# Fitting an antibody to a polar face of a ribbon-helix-helix protein

How can an antibody grip a surface made mostly of polar and charged groups? Such groups are already well served by water, so a binder must repay the cost of displacing it. That is the problem posed by this ribbon-helix-helix domain-containing protein from Azospirillum thermophilum, where the site spans a helical face, nearby loops and part of a strand.

Target sequence: MARTSGGKEGPLLVCRNVKVSGRRTSLRMEPYIWESLKEICEREGMTLNEICTQIDQRKGEANLTASIRVFIVSYYRTAIGVRGFSENGPSSILRKAMDDAVPLDD

Starting antibody Fv: VH: QVQLVQSGAEVKKPGSSVKVSCKASGGNSSVRDISWVRQAPGQGLEWMGGIGDPRGTPNYAQKFQGRVTITADESTSTAYMELSSLRSEDTAVYYCARSYLSTYFFYFWGQGTLVTVSS VL: DIVMTQSPDSLAVSLGERATINCKSSQSLKKKGIKNPSLAWYQQKPGQPPKLLIYWASSQGSGVPDRFSGSGSGTDFTLTISSLQAEDVAVYYCQQAYKTPVTFGQGTKVEIK

Here is the predicted structure of the unmutated complex.
Amino acid sequence: MARTSGGKEGPLLVCRNVKVSGRRTSLRMEPYIWESLKEICEREGMTLNEICTQIDQRKGEANLTASIRVFIVSYYRTAIGVRGFSENGPSSILRKAMDDAVPLDD
Amino acid sequence: QVQLVQSGAEVKKPGSSVKVSCKASGGNSSVRDISWVRQAPGQGLEWMGGIGDPRGTPNYAQKFQGRVTITADESTSTAYMELSSLRSEDTAVYYCARSYLSTYFFYFWGQGTLVTVSS
Amino acid sequence: DIVMTQSPDSLAVSLGERATINCKSSQSLKKKGIKNPSLAWYQQKPGQPPKLLIYWASSQGSGVPDRFSGSGSGTDFTLTISSLQAEDVAVYYCQQAYKTPVTFGQGTKVEIK
């Protein structure tokens, strides 16, 4: 997990401008979240603006970046449900996921 | 980026059938959420039907129920629309168009296929 | 079926002036739990397929110039071209995406005055 300080998202957040539901906005999310969203966009043939707009239309009162993170988790959980878990087993998955999400830097 | 490339123009006799293909290429080549929309010369746009999941059941406008068959083949990234019992009023440009999540907002359109029905 | 009615059928506007096209649906296009109405606008030039301009009533499609905007709610919708350019000469269609069968307005031809 990237360290955060004070009332901001921390030094590992990447800010990108997107157009969501007809409005320009800035989203601040972790690089791994952006990479995951990009992968989903490529697989589904959607632009970043289009997928964020779809989520925004459905999120109700929830925060948009929070809704995006939940969507990404749901997407990959659905993909796992279609194929099942790998032969590596749960402990290999845990270590890989921990290393990818919260890398040991320095 | 997604491209939808349709088969070429066709000239058909009344009472025959036509099958138009729509191949998805470029970035995402999935044939999910494909609709078929036609436009008679000098006229507006008319939705004929669509298919969300390639393996699912297509949805047809009542006007075309019984004459239209919409299919999709994931292995070739190609969707098809077949219209049978052709009449002269079926002369039109036929478009395939793609949406997302069954929203029916058509982000991508094929170039159109002119089907002319004449004796 | 949901009937989509556009007005006017044709419109002549001077270059750089505002063009306004209205669209009325025979029933509300607002779905419960969805933020914006299921309404789209398309531009079609001769010999070309339609191009999506606006979806969800007010969201611009990819690559659409900022001069194109959509507004409206319930059953009454508007497409506005804030400063008409020569390349905007086309036919414009509204479309409901609320339910099948998907239906389009009859079209509005926009010309340079």

Residues are numbered sequentially along each chain, without an antibody numbering scheme. Every structure and outcome here comes from computation, and nothing is measured in a laboratory. Each variant makes one swap in the baseline, the best design so far, and is compared with it.

## 1. Light-chain Trp56 to Ser

Trp56, in CDR-L2, rests against target Gln57. What happens when serine takes its place?

Result: Predicted affinity falls sharply, and the baseline stays. The variant has no reliable bound arrangement, so its contacts cannot be read. Losing the broad ring probably removes an important supporting surface.

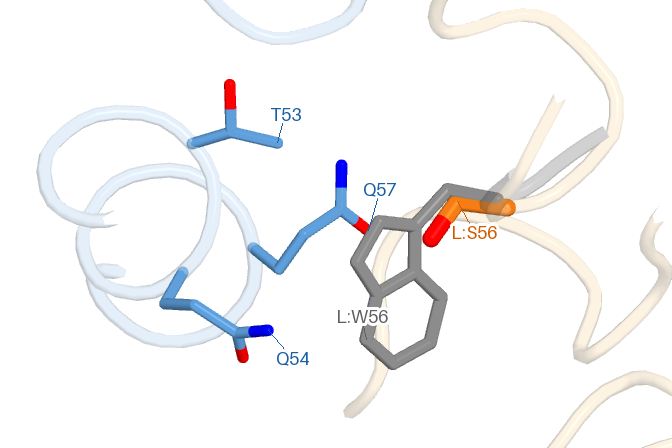
Light-chain Trp56 (gray) to Ser (orange), overlaid on the earlier pose, with target Thr53, Gln54 and Gln57 in blue. In every panel, a dashed line is a polar contact in that particular model; the text goes by what most predictions agree on, which may be fewer bonds.

## 2. Light-chain Lys35 to Phe

Lys35, in CDR-L1, forms a salt bridge with target Asp56 and lies against target Gln57, sharing a backbone hydrogen bond with it. How does phenylalanine fare?

Result: The variant ranks far worse and is dropped. Its placement on the target is uncertain. Phenylalanine cannot pair with a carboxylate, so the lost charge is a likely cause, though its bulk may also matter.

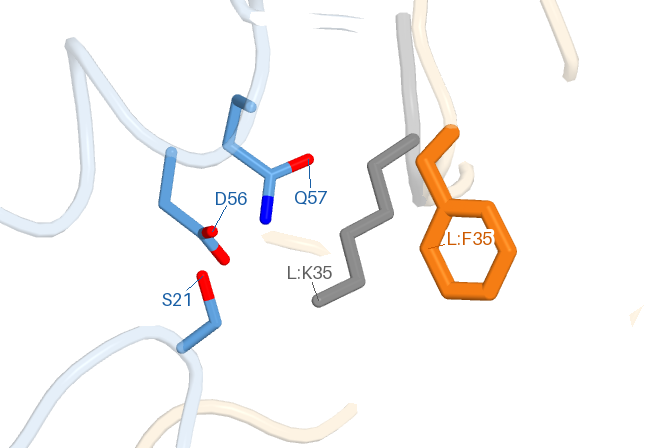
Light-chain Lys35 to Phe, overlaid on the earlier pose, with target Ser21, Asp56 and Gln57.

## 3. Light-chain Ser58 to Gln

Ser58, in CDR-L2, only grazes target Ser21 and Gly22. What does a longer polar side chain do?

Result: Predicted affinity rises, and Gln58 joins the baseline. It hydrogen-bonds to the backbone of target Ser21, while light-chain Ser59 loses its bond to target Gly22. The extra reach seems to make this a favorable trade.

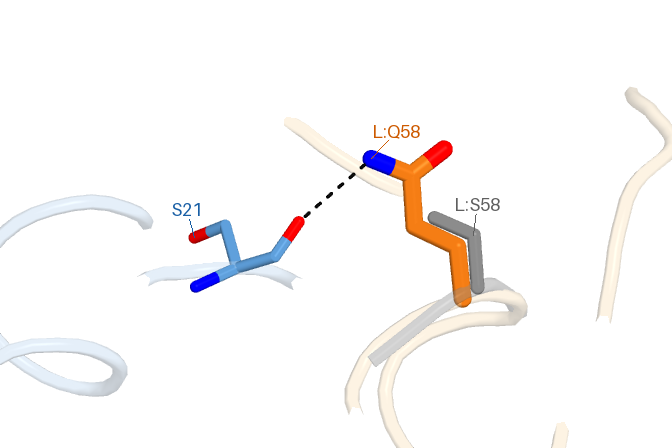
Light-chain Ser58 to Gln, with target Ser21.

## 4. Heavy-chain Leu101 to Asp

Leu101, in CDR-H3, sits against target Gln54. What follows from putting an acid here?

Result: The variant comes out behind in the prediction, so leucine stays. Asp101 merely brushes target Arg58, without a salt bridge, and heavy-chain Tyr107 loses its hydrogen bond to target Gln54. Nonpolar contact appears to be traded for a poorly compensated charge.

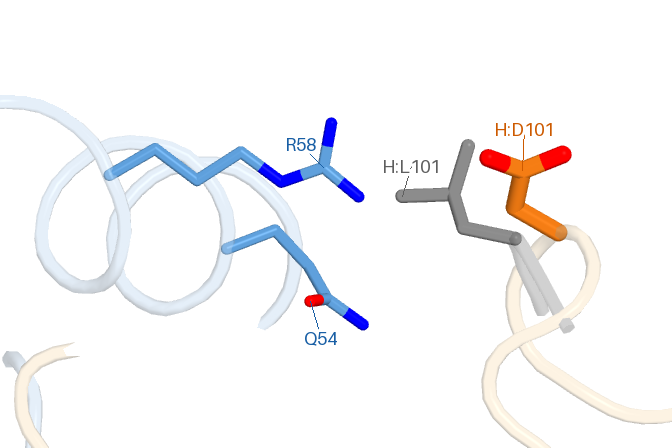
Heavy-chain Leu101 to Asp, with target Gln54 and Arg58.

## 5. Heavy-chain Tyr107 to His

Tyr107, in CDR-H3, leans on target Glu50 and hydrogen-bonds to target Gln54. How does a smaller ring compare?

Result: The variant ranks about level, leaving the baseline unchanged. His107 keeps only faint contact with Glu50, while heavy-chain Arg32 gains a salt bridge to target Glu44. Either that compensates, or the tyrosine's contacts contribute little.

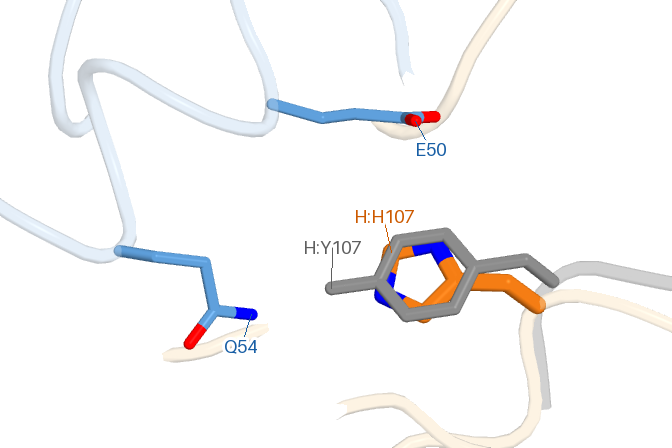
Heavy-chain Tyr107 to His, with target Glu50 and Gln54.

## 6. Light-chain Trp56 to Tyr

In the current baseline, Trp56 touches target Thr53 and Gln57. What does a different aromatic residue bring?

Result: This variant comes out ahead in the prediction and becomes the baseline. Tyr56 lies against target Gln54 and Gln57 and hydrogen-bonds to Gln54. Heavy-chain Leu101 now reaches target Arg58, and light-chain Ser59 regains its bond to target Gly22. The narrower ring may seat the interface better while keeping a flat face that serine lacks.

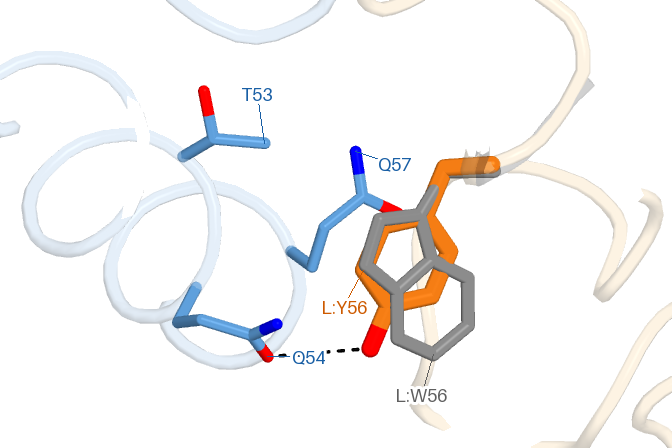
Light-chain Trp56 to Tyr, with target Thr53, Gln54 and Gln57.

## 7. Light-chain Tyr55 to Leu

Tyr55, a framework residue, presses against target Thr53. What is the effect of an aliphatic replacement?

Result: The variant ranks worse and is set aside. Leu55 loses Thr53 and only skims target Gln54. It probably lacks the reach or the chemistry that tyrosine supplies.

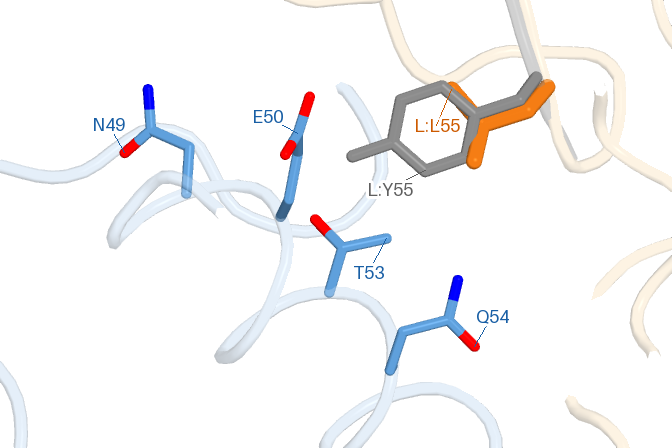
Light-chain Tyr55 to Leu, with target Asn49, Glu50, Thr53 and Gln54.

## 8. Heavy-chain Leu101 to Ile

Leu101 now nestles against target Gln54 and Arg58. How does its isomer perform?

Result: Predicted affinity falls steeply, and the baseline holds. Ile101 makes no consistent target contact. Heavy-chain Asn28 and Tyr100 lose their bonds to the target backbone, and heavy-chain Tyr107 leaves target Glu50. New contacts, including heavy-chain Arg32 with target Glu44 and heavy-chain Tyr100 with target Glu50, do not make up the loss. Branching nearer the backbone may shift the loop, suggesting that hydrophobicity alone is insufficient.

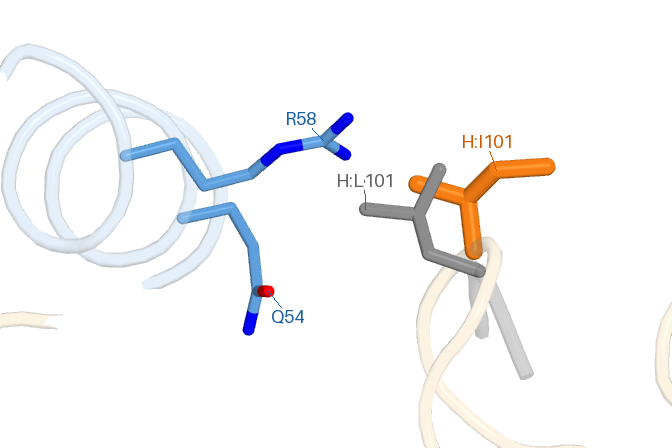
Heavy-chain Leu101 to Ile, with target Gln54 and Arg58.

## 9. Light-chain Tyr56 to Phe

Tyr56 covers target Gln54 and Gln57 and hydrogen-bonds to Gln54. What is its hydroxyl worth?

Result: Predicted affinity is essentially unchanged, and tyrosine is retained. Phe56 touches both glutamines without the hydrogen bond. The advantage over tryptophan therefore seems to come from the ring's fit.

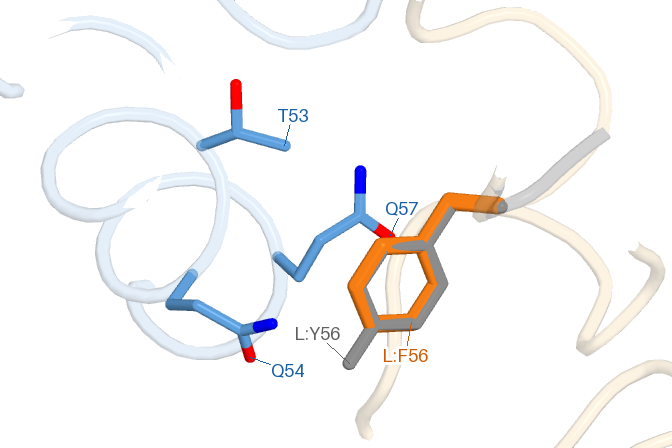
Light-chain Tyr56 to Phe, with target Thr53, Gln54 and Gln57.

## 10. Light-chain Gln58 to Pro

Gln58 hydrogen-bonds to the backbone of target Ser21. How does the interface respond to proline?

Result: The variant falls behind in the prediction, so glutamine remains. Pro58 hardly meets target Ser21 and Gly22. Light-chain Ser59 loses its bond to Gly22, and heavy-chain Leu101 slips off target Arg58. Proline cannot donate a hydrogen bond and may also distort the loop.

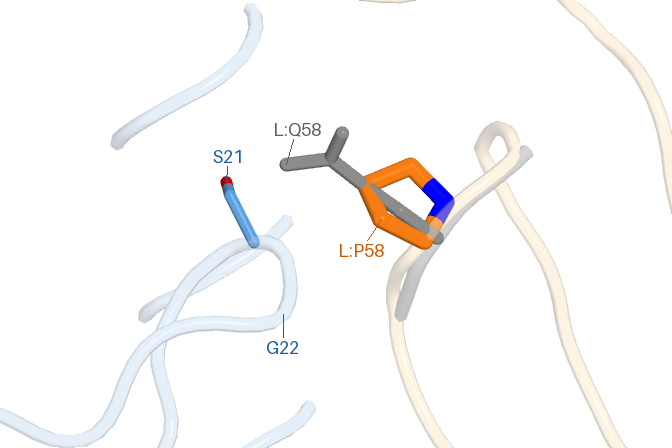
Light-chain Gln58 to Pro, with target Ser21 and Gly22.

## 11. Heavy-chain Tyr107 to Leu

Tyr107 still contacts target Glu50 and hydrogen-bonds to target Gln54. What happens without a ring?

Result: The two designs rank about equally, and the baseline stands. Leu107 keeps the Glu50 contact but cannot make the hydrogen bond. Together with the histidine variant, this suggests that the bond is dispensable.

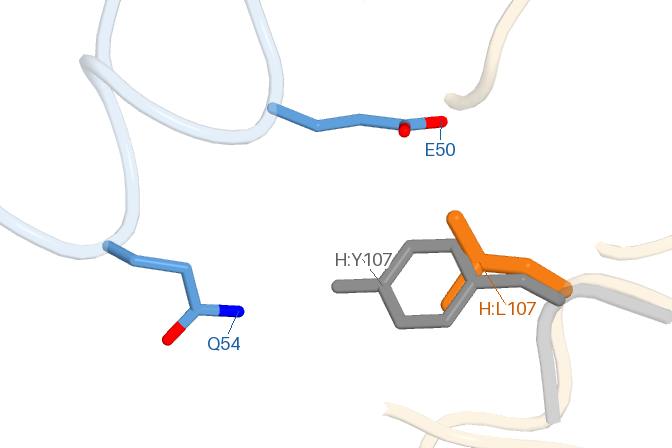
Heavy-chain Tyr107 to Leu, with target Glu50 and Gln54.

## 12. Light-chain Gly33 to Lys

Gly33, in CDR-L1, makes glancing contact with target Gln57 and Arg58. What does a long, positive side chain change?

Result: Predicted affinity holds about steady, and the swap is not kept. Lys33 has the same marginal contacts, so it probably points into solvent.

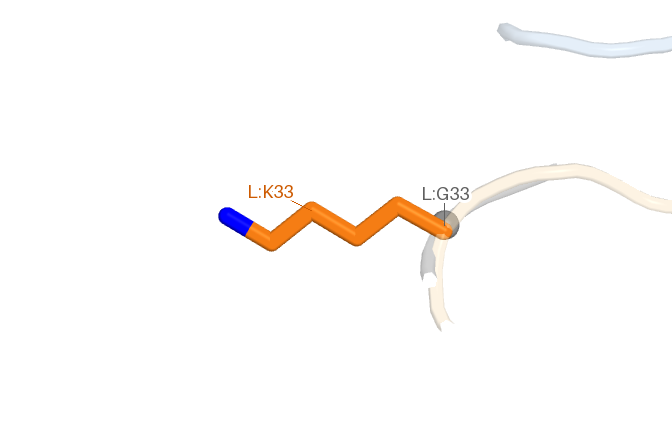
Light-chain Gly33 to Lys, with no target residue near enough to draw.

## 13. Light-chain Tyr55 to Phe

Tyr55 rests on target Thr53. What does removing only its hydroxyl do?

Result: Predicted affinity falls, and tyrosine stays. Phe55 still touches Thr53, so the contacts do not explain the decline. Since leucine also ranks worse, the hydroxyl may matter, perhaps in positioning the ring.

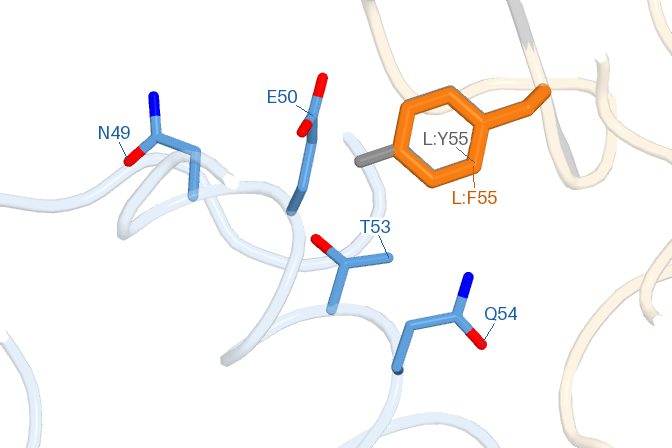
Light-chain Tyr55 to Phe, with target Asn49, Glu50, Thr53 and Gln54.

## 14. Heavy-chain Tyr100 to His

Tyr100, in CDR-H3, hydrogen-bonds to the backbone of target Gly45 and lies along target Met46. How does histidine compare?

Result: The prediction is roughly a tie, so the baseline remains. His100 keeps both interactions and adds contact and a hydrogen bond with target Glu50. Heavy-chain Asn28, Arg98 and Tyr107 also gain hydrogen bonds, while heavy-chain Leu101 loses target Arg58. The added bonds may do little more than replace those made with water.

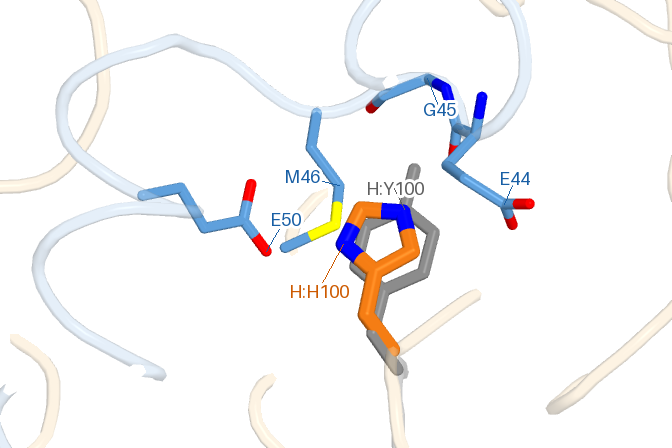
Heavy-chain Tyr100 to His, with target Glu44, Gly45, Met46 and Glu50.

## 15. Light-chain Ser62 to Tyr

Ser62, in CDR-L2, lightly brushes target Thr47 and Glu50. What comes of a large ring here?

Result: The variant ranks much like the baseline and is not adopted. Tyr62 settles against Thr47, but this contact is probably too peripheral to matter.

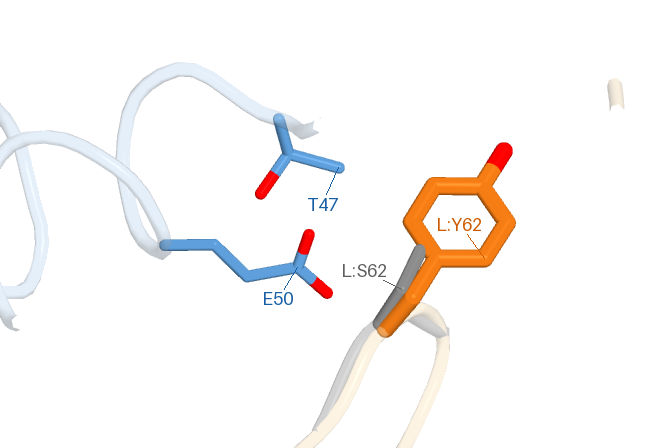
Light-chain Ser62 to Tyr, with target Thr47 and Glu50.

## 16. Light-chain Gly33 to His

Gly33 sits at the fringe of target Gln57 and Arg58. What does a polar ring do there?

Result: Predicted affinity hardly moves, and glycine is kept. His33 stays just as marginal, although heavy-chain Asn28 gains a bond to the backbone of target Arg43. As with lysine, the side chain seems to find no partner.

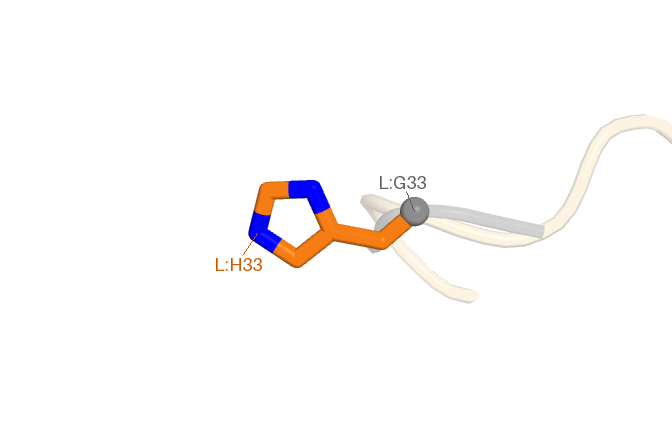
Light-chain Gly33 to His, with no target residue near enough to draw.

## 17. Light-chain Asn36 to Tyr

Asn36, in CDR-L1, lies against target Gln57 and hydrogen-bonds to it through both backbone and side chain. How does tyrosine fare?

Result: The variant ranks worse, leaving the baseline in place. Tyr36 touches target Ser21 and Gln57 and keeps the backbone bond, but the side-chain bond disappears. The added surface apparently cannot replace a well-placed small amide.

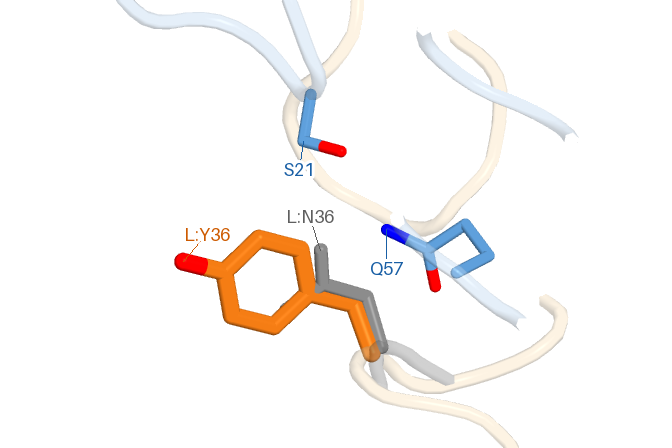
Light-chain Asn36 to Tyr, with target Ser21 and Gln57.

## 18. Light-chain Ser62 to Gly

Ser62 has only slight contact with target Thr47 and Glu50. What happens with no side chain?

Result: The variant comes out about even in the prediction and is not carried forward. Gly62 just grazes Glu50. With tyrosine also neutral, this position seems to contribute little.

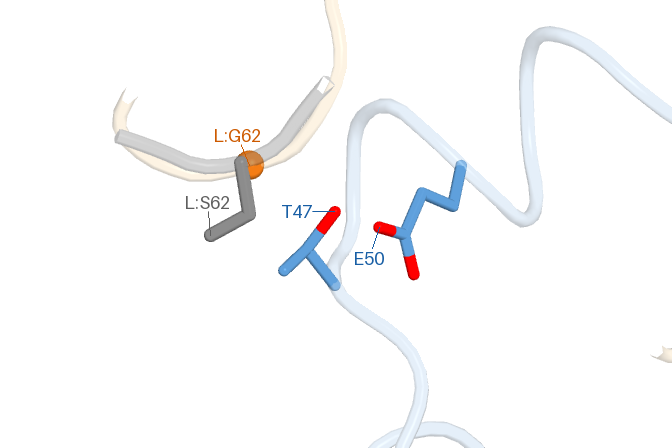
Light-chain Ser62 to Gly, with target Thr47 and Glu50.

## The best design and what the target wants

The best design carries light-chain Ser58 to Gln and Trp56 to Tyr. It ranks far better than the start, although its predicted interface is only moderately confident.

Final sequence: VH: QVQLVQSGAEVKKPGSSVKVSCKASGGNSSVRDISWVRQAPGQGLEWMGGIGDPRGTPNYAQKFQGRVTITADESTSTAYMELSSLRSEDTAVYYCARSYLSTYFFYFWGQGTLVTVSS VL: DIVMTQSPDSLAVSLGERATINCKSSQSLKKKGIKNPSLAWYQQKPGQPPKLLIYYAQSQGSGVPDRFSGSGSGTDFTLTISSLQAEDVAVYYCQQAYKTPVTFGQGTKVEIK

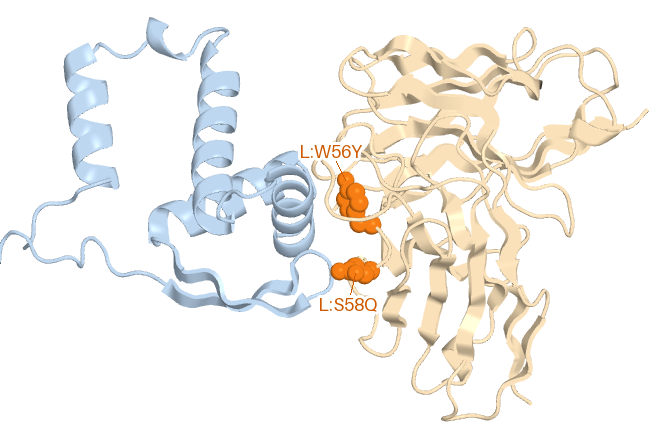
The final complex, with the target in pale blue, the binder in pale orange and the changed side chains as orange spheres.

The predictions favor close fits around target Thr53, Gln54, Asp56 and Gln57. On the light chain, that means tyrosine at 55, tyrosine or phenylalanine at 56, lysine at 35 facing the acid, and asparagine at 36. Light-chain Gln58 suits the exposed backbone of target Ser21. On the heavy chain, leucine is preferred at 101, beside target Gln54 and Arg58.

Heavy-chain 100 accepts either ring tried, both bonding to target Gly45. Heavy-chain 107 and light-chain 33 and 62 are tolerant, and extra contact at the rim brings no predicted gain. Heavy-chain Asn28 and light-chain Ser59, Gln60 and Asp66 also contact the target but remain untested.

The predictions argue against shrinking light-chain 56 to serine, placing bulky aromatics at light-chain 35 or 36, removing the hydroxyl at light-chain 55, or putting proline at light-chain 58. At heavy-chain 101 they disfavor aspartate and, more strongly, isoleucine.